# Designing a minibinder against an ArnR1-like winged helix domain

How do you cover a greasy patch of protein without stranding the charges around its edge? That is the problem posed by this ArnR1-like winged helix-turn-helix domain-containing protein from Thermoprotei. The site is rich in leucine, valine and methionine, bordered by lysines and acidic residues.

Target sequence, possibly one domain of the full protein: MWVLSSAVQVLLNRIKAPTEYEDDVVSKALILLAEKKLTRRQKEVLLKIYEIGSYKSMTGLARKIAKELDIPLSTAKWYLKEFRDMMLLRGGTAEEKGVKCSLTPAGIIIAKYLKKVM

Starting minibinder, 87 residues: DKLEAAYKAVVKTAGKDDDKKFEKAAKAFEKELKKQGDKVLTKYMAKAQADYSDTKKNKKPGDKEAERALKRYKKLIMIILRLLMAQ

The two are predicted to dock like this:
């Protein structure tokens, strides 16, 4: 038997989620993940992707991120790969013809939160 | 792989009127997931969110399978969250 609801529920109740997510445990779980597991730099990159929206290719998006955040291209590519591996980013590869590179629904939930608190 | 197969078993049982099959699949999934780092745990939270969202979007009034699945996906997401917070 878990005591899941005692400790984790306290953390979930302390999240100041956007109004549209206030009663959504699923969205709150993603927000708590972002607060506890993403670095400041990862949050900045994710939010920038959200502001850009979709892009034709992952490589093109990496170039735009590198320019806008004044970081090396290799560093931008590394962040985007990490987000893809976490399923926060999708599309923009040769294997996904015609699918633009953009945030997944989970990525959008986190980015909307970050926009409000950053 | 073993983790993905375990996740698919959770999804397959999420809507069924058989608590024991779901709990067995969920326990097997958690066992495999405990071996993973934060990046993989994040991946599966995103996958569970997508399956929850798809089920909610396609749900018709009175759909017992969908209602059951939604409740169980929330439980799955809480399992994943607990593992993430323990690391």
């Amino acid at each position: 038997m878990w005591v899941l609801s005692s400790a984790v529920q306290v953390l979930l109740n302390r999240i100041k989620a956007p109004t549209e997510y206030e009663d959504d445990v699923v969205s709150k779980a993603l927000i708590l993940l972002a607060e506890k597991k993403l670095t400041r730099r990862q949050k900045e990159v994710l939010l920038k992707i959200y502001e850009i929206g979709s892009y034709k290719s992952m490589t093109g998006l990496a170039r735009k991120i590198a320019k806008e955040l004044d970081i090396p291209l290799s560093t931008a590519k590394w962040y985007l790969k990490e987000f893809r591996d976490m399923m926060l980013l999708r599309g923009g590869t040769a294997e996904e013809k015609g699918v633009k590179c953009s945030l997944t629904p989970a990525g959008i939930i986190i980015a909307k939160y970050l926009k409000k608190v950053m | 792989d073993k983790l993905e197969a375990a996740y698919k078993a959770v999804v397959k049982t999420a809507g069924k009127d058989d608590d024991k099959k779901f709990e067995k699949a969920a326990k097997a999934f958690e066992k495999e997931l405990k071996k993973q780092g934060d990046k993989v745990l994040t991946k599966y939270m995103a996958k569970a969110q997508a399956d929850y969202s798809d089920t909610k979007k396609n749900k018709k009034p009175g759909d017992k399978e969908a209602e059951r699945a939604l409740k169980r996906y929330k439980k799955l997401i809480m399992i994943i969250l607990r593992l993430l917070m323990a690391q």

All structures and binding effects here are model predictions, and experiments might show something different.

The binder meets the target with its third and fourth helices. Each mutant is compared with the parent sequence, meaning the best design so far. Changes are always in the binder, and target residues are labelled as such.

## A46L + L84I

What happens when two aliphatic contacts are reshaped? A46 in helix 3 touches target M87. L84 in helix 4 rests against target L33 and K37, with a backbone hydrogen bond to K37.

Result: The pair is predicted to diminish binding sharply, so the parent stays. L46 adds target L33 and M86, but I84 trades its contacts for target K36, and binder K39 loses its salt bridge to target E82. Extra bulk or branching may shift the helices, though neither change can be blamed alone.

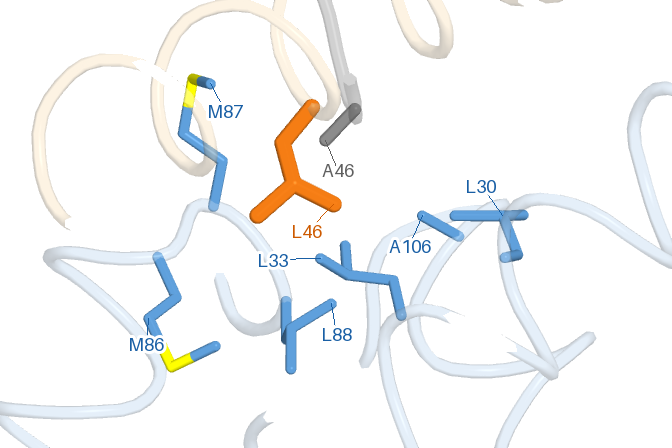
A46L near target L33, M86 and M87, with the old side chain gray, the new one orange and the target's residues blue. Each close-up shows one of several predicted models, with close polar atoms joined by dashes; the description keeps to bonds found in a majority of the models.

## T42V

Does the hydroxyl of T42 matter? This helix 3 residue lies against target L33 and M86, and valine is a nonpolar near match in shape.

Result: T42V is expected to hurt badly and is dropped. V42 keeps target M86 but exchanges L33 for L88, while binder M85 leaves target L32. These shifts do not readily explain so large a penalty.

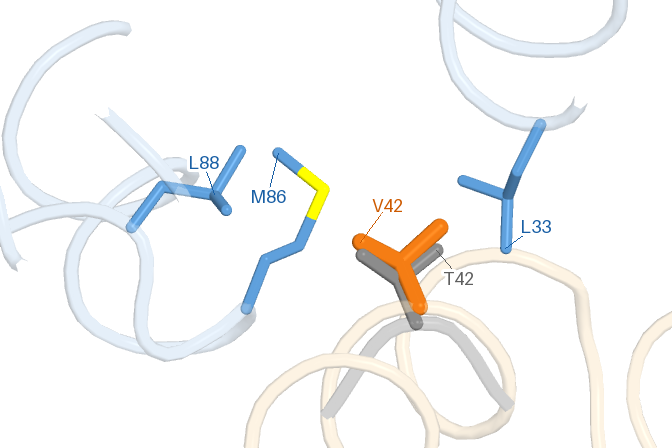
T42V with target L33, M86 and L88.

## I79V + R82M

How does the target's N-terminal loop take a smaller neighbor and an uncharged one? In helix 4, I79 touches target W2 and R82 touches target L4.

Result: The model finds the combination harmful, and the parent stands. V79 still meets target W2, and M82 spreads across target V3, L4 and V8. The contacts give no clear reason for the setback.

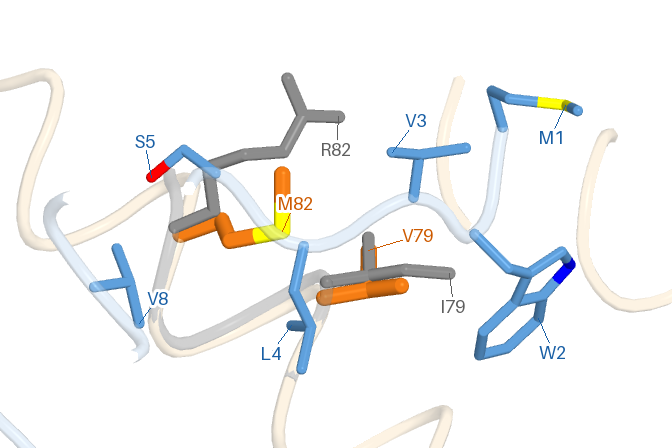
R82M and I79V beside target W2, V3, L4 and V8.

## K56R + L84A

What comes of swapping one positive residue for another while shortening a leucine? K56 in helix 3 has no consistent target partner. L84 contacts target L33 and K37.

Result: Together they are predicted to boost binding greatly, and both enter the parent sequence. R56 just grazes target D24. A84 retains target L33 and the backbone hydrogen bond to K37, while binder L81 gains target L33. Less bulk may let helix 4 settle more comfortably, but the credit belongs to the pair.

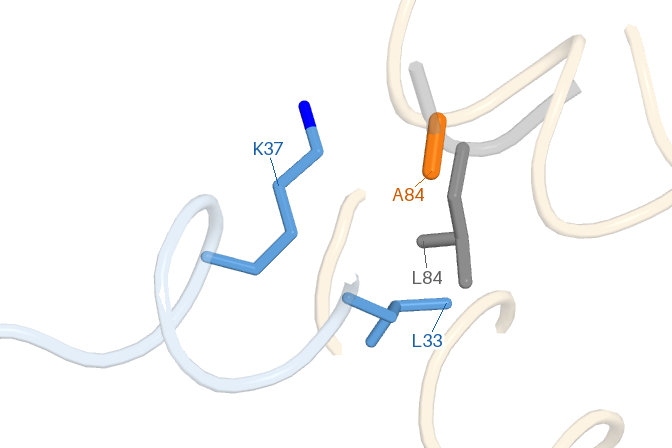
L84A with target L33 and K37.

## Q49V + M85E

Can one position turn nonpolar while another gains a charge? Q49 in helix 3 touches target V26 and I109. M85, at the end of helix 4, touches target L32 and K36.

Result: A large loss of binding is predicted, and neither change is kept. V49 meets target V26, L30 and A106 but not I109. E85 leaves its old partners to touch target V8 and hydrogen-bond with target S5. Placing a carboxylate by a greasy surface could be costly, although valine may contribute too.

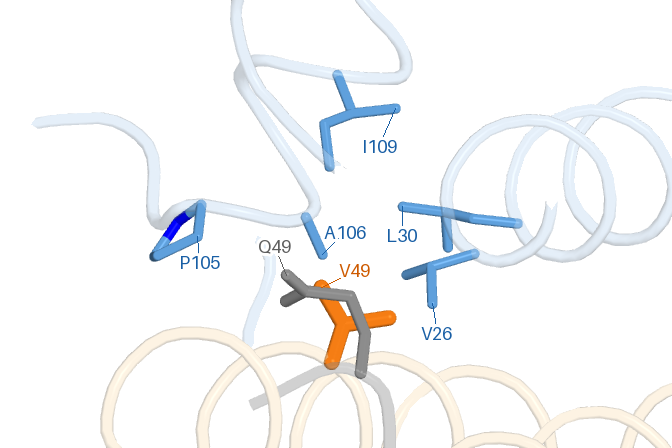
Q49V among target V26, L30, P105, A106 and I109.

## A26V

Does helix 2 respond to a larger side chain? Binder A26 makes no lasting contact with the target.

Result: A26V is predicted to be harmless but no real gain, so the parent is unchanged. Valine does not engage the target either, which probably explains the indifference.

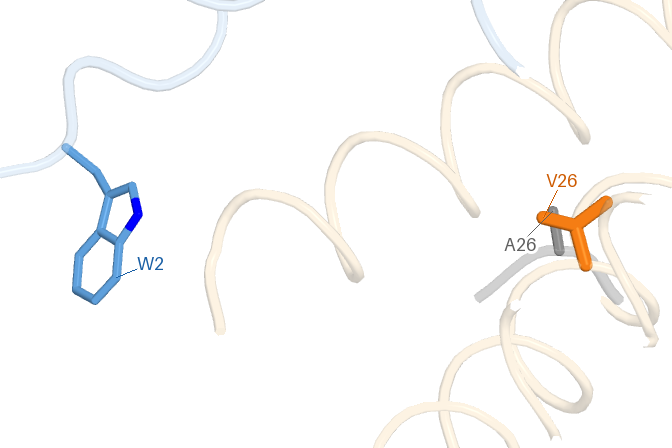
Binder change A26V with target W2.

## L81Q

What does an amide do in place of L81? This helix 4 leucine nestles among target V8, L12, A29, L32 and L33.

Result: Binding is expected to suffer heavily, and leucine stays. Q81 holds on to target A29 alone. A new salt bridge from binder R56 to target D23 does not compensate. The pocket likely offers an amide little to replace its hydrogen bonds with water.

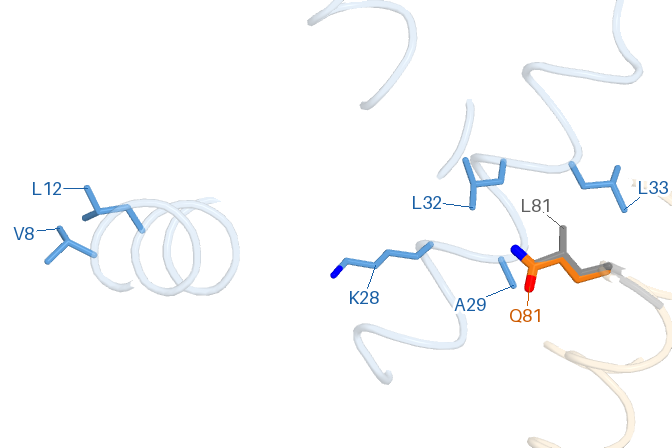
L81Q amid target V8, L12, A29, L32 and L33.

## K27R

Does the kind of positive charge matter in helix 2? Binder K27 has no regular partner on the target.

Result: Predicted binding is essentially unmoved, and K27R is not adopted. Arginine keeps the charge and likewise stays off the interface.

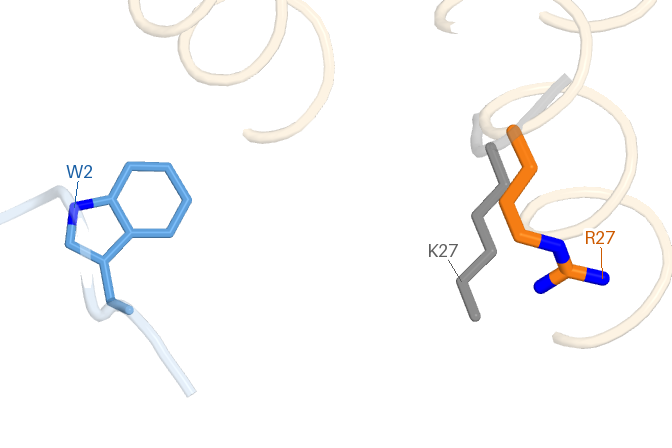
K27R with target W2.

## I79Y

How does an aromatic ring fare beside a tryptophan? I79 in helix 4 leans on target W2.

Result: This change is expected to hurt, so isoleucine remains. Y79 still touches target W2, now joined by binder F22 and L76. The added contacts leave the loss unexplained, and show that more touching need not mean a better fit.

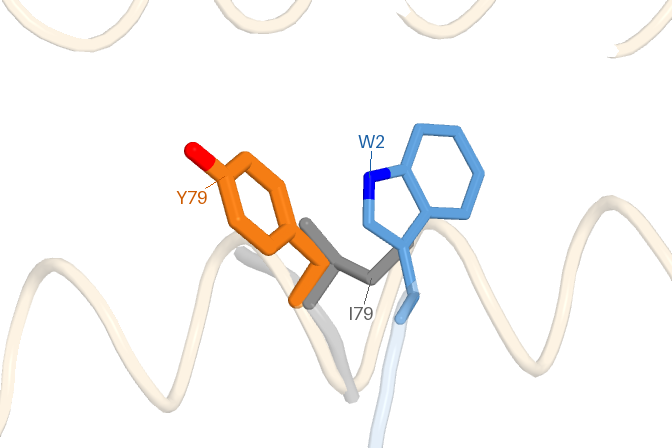
I79Y next to target W2.

## K75R

Does that tryptophan distinguish lysine from arginine? K75, a helical turn from I79, also lies against target W2.

Result: K75R is predicted to diminish binding and is set aside. R75 keeps the same partner. Arginine often stacks well on aromatic rings, and the contacts do not reveal why it does worse here.

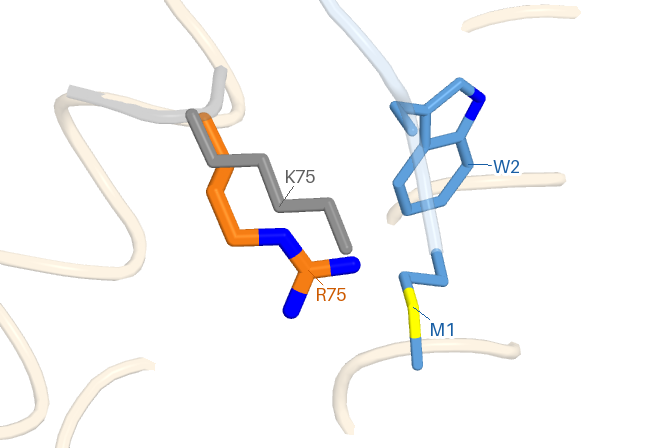
K75R near target M1 and W2.

## K27F + M45I

What follows from a ring in helix 2 and a branched residue in helix 3? K27 sits off the interface, while M45 stretches across target A29, L30 and L33.

Result: The pair is predicted to be very harmful and is discarded. The model cannot place this mutant on the target with confidence, so its contacts are unknown. Isoleucine may fit less well than flexible methionine, or phenylalanine may disturb the binder itself.

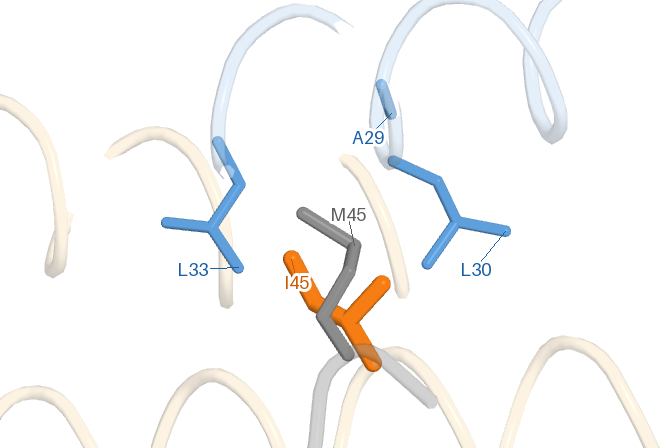
M45I with target A29, L30 and L33.

## K27Y + A46L

What about tyrosine at position 27 with leucine at 46? K27 has no stable target contact, and A46 touches target M87.

Result: Predicted binding falls steeply, again with no reliable bound arrangement, and the parent stays. Both mutants containing A46L fare poorly, as do both with a ring at position 27. Crowding at 46 is plausible, but none of these changes is tested alone.

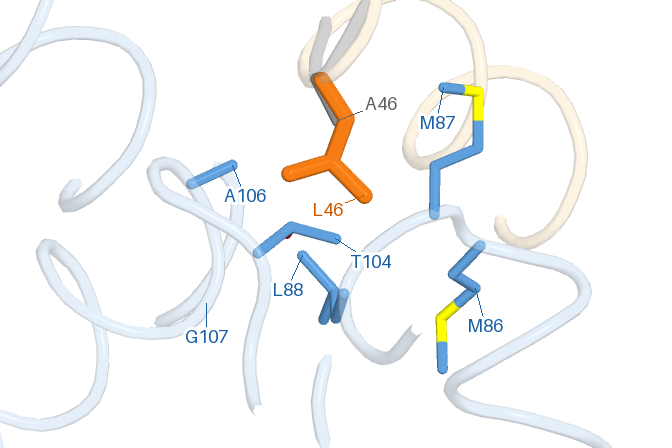
A46L near target M86, M87 and L88, with the mutant laid onto the earlier design's pose.

## M45L + L81V

Are the hydrophobic side chains interchangeable? M45 covers target A29, L30 and L33, and L81 sits among target V8, L12, A29, L32 and L33.

Result: These changes are expected to hurt considerably, and both are left behind. L45 preserves the methionine's partners, but V81 reaches only target V8 and A29. Binder A84 also loses target L33. An underfilled pocket is the likeliest cause, though M45L may share responsibility.

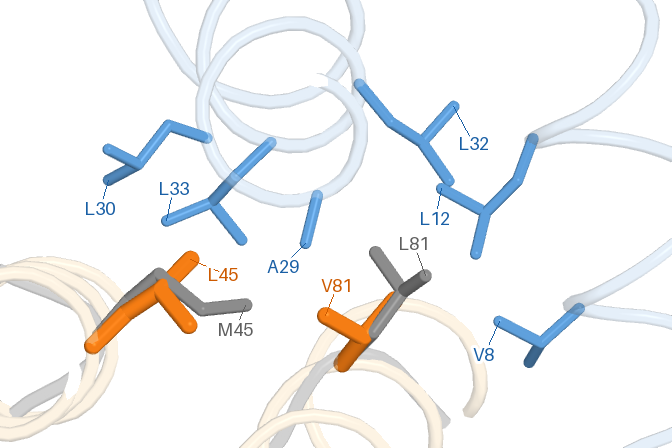
L81V and M45L with target V8, L12, A29, L30, L32 and L33.

## Q49F

What does a phenyl ring do at position 49? The parent's glutamine touches target V26 and I109.

Result: The predicted effect is about neutral, so glutamine stays. F49 adds target L30, P105 and A106, while binder T42 loses target L88. Broader nonpolar coverage alone appears insufficient.

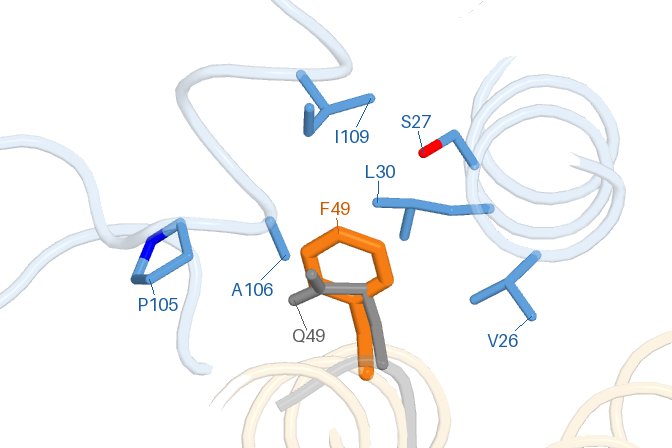
Q49F among target V26, L30, P105, A106 and I109.

## Q49W

How does an indole compare in the same place? Tryptophan replaces the glutamine lying against target V26 and I109.

Result: Q49W is predicted to be helpful and joins the parent sequence. W49 covers the same residues as phenylalanine and also hydrogen-bonds to target S27. Binder R56 gains target Y21, although binder K39 loses its salt bridge to target E82. A broad ring with a hydrogen-bond donor seems to suit this greasy hollow with a polar edge.

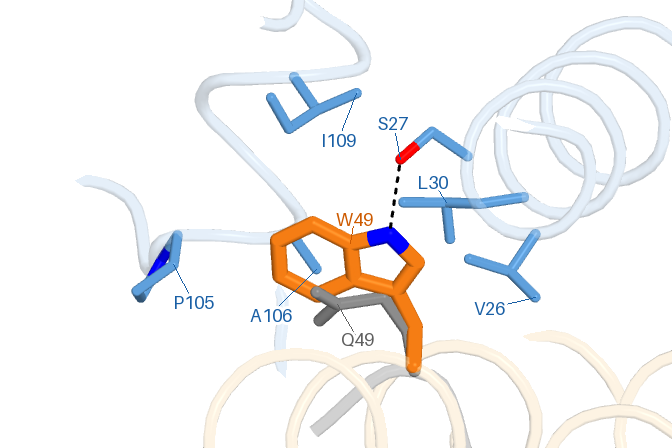
Q49W with target V26, S27, L30, P105, A106 and I109.

## K74R

Can arginine stand in for K74? In the current parent, this helix 4 lysine lies along target V25 and V26.

Result: The model expects K74R to hurt, and lysine is retained. R74 touches the same valines, but binder R56 slips off target Y21. The bulkier tip may disturb the local fit.

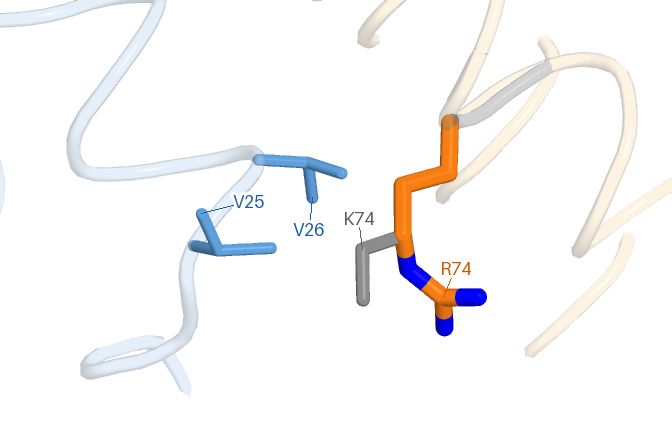
K74R beside target V25 and V26.

## R56I

What if position 56 becomes hydrophobic? R56 now rests against target Y21 and forms a salt bridge with target D24.

Result: R56I is predicted to diminish binding severely, so arginine stays. I56 makes no sustained target contact. It presumably lacks both the reach and the charge for this acidic rim.

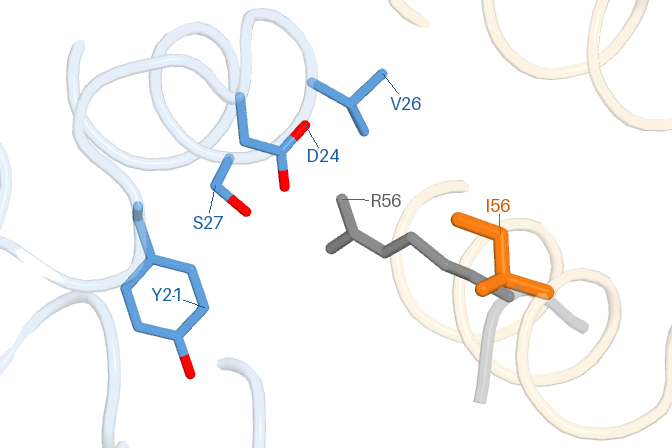
R56I near target Y21 and D24.

## W49V

What does valine do at position 49 on its own? W49 covers target V26, L30, P105, A106 and I109 and hydrogen-bonds to target S27.

Result: The change is predicted to be harmful and is not kept. V49 loses target P105, I109 and S27, and binder R56 loses target Y21 and D24. The returning salt bridge from binder K39 to target E82 does not make up for it. Valine is probably too small to span the hollow.

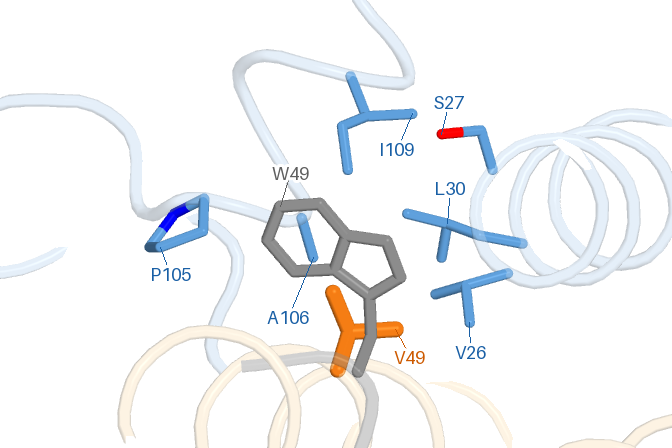
W49V with target V26, S27, L30, P105, A106 and I109.

## The final design

The best design carries Q49W + K56R + L84A. It is predicted to bind far better than the starting sequence, with a confidently modelled interface.

Final sequence: DKLEAAYKAVVKTAGKDDDKKFEKAAKAFEKELKKQGDKVLTKYMAKAWADYSDTRKNKKPGDKEAERALKRYKKLIMIILRLAMAQ

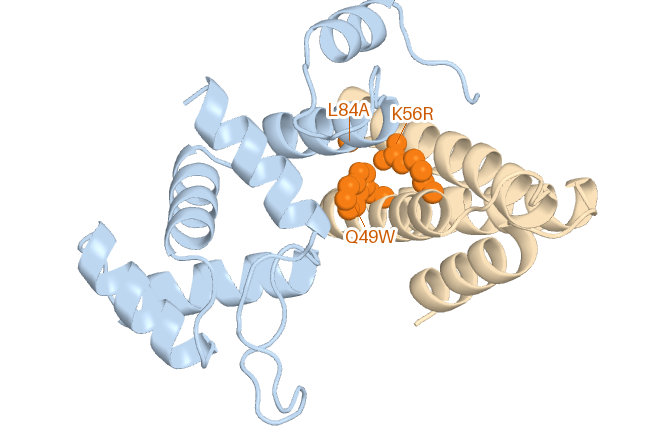
The final complex, with the target pale blue, the binder pale orange and the side chains that differ from the start as orange spheres.

## What this target wants

The predictions favor a well-filled hydrophobic center. Binder position 81 prefers leucine for the pocket around target V8, L12, A29, L32 and L33. Position 49 does best with tryptophan, which covers the hollow between target V26 and I109 and hydrogen-bonds to S27. At the rim, position 56 favors a long, positive arginine beside target Y21 and D24.

Alanine at 84 keeps the backbone hydrogen bond to target K37, though its predicted benefit is seen only together with K56R. M45, A46 and M85 supply further nonpolar contacts and look worth preserving, with the caveat that they are only changed in pairs.

The predictions argue against an amide at 81, short aliphatic residues at 49 or 56, and tyrosine at 79. Even mild-looking changes, namely T42V, K74R and K75R, are expected to hurt. Conservative changes in helix 2 make little predicted difference, while rings at position 27 appear only in mutants that fare poorly.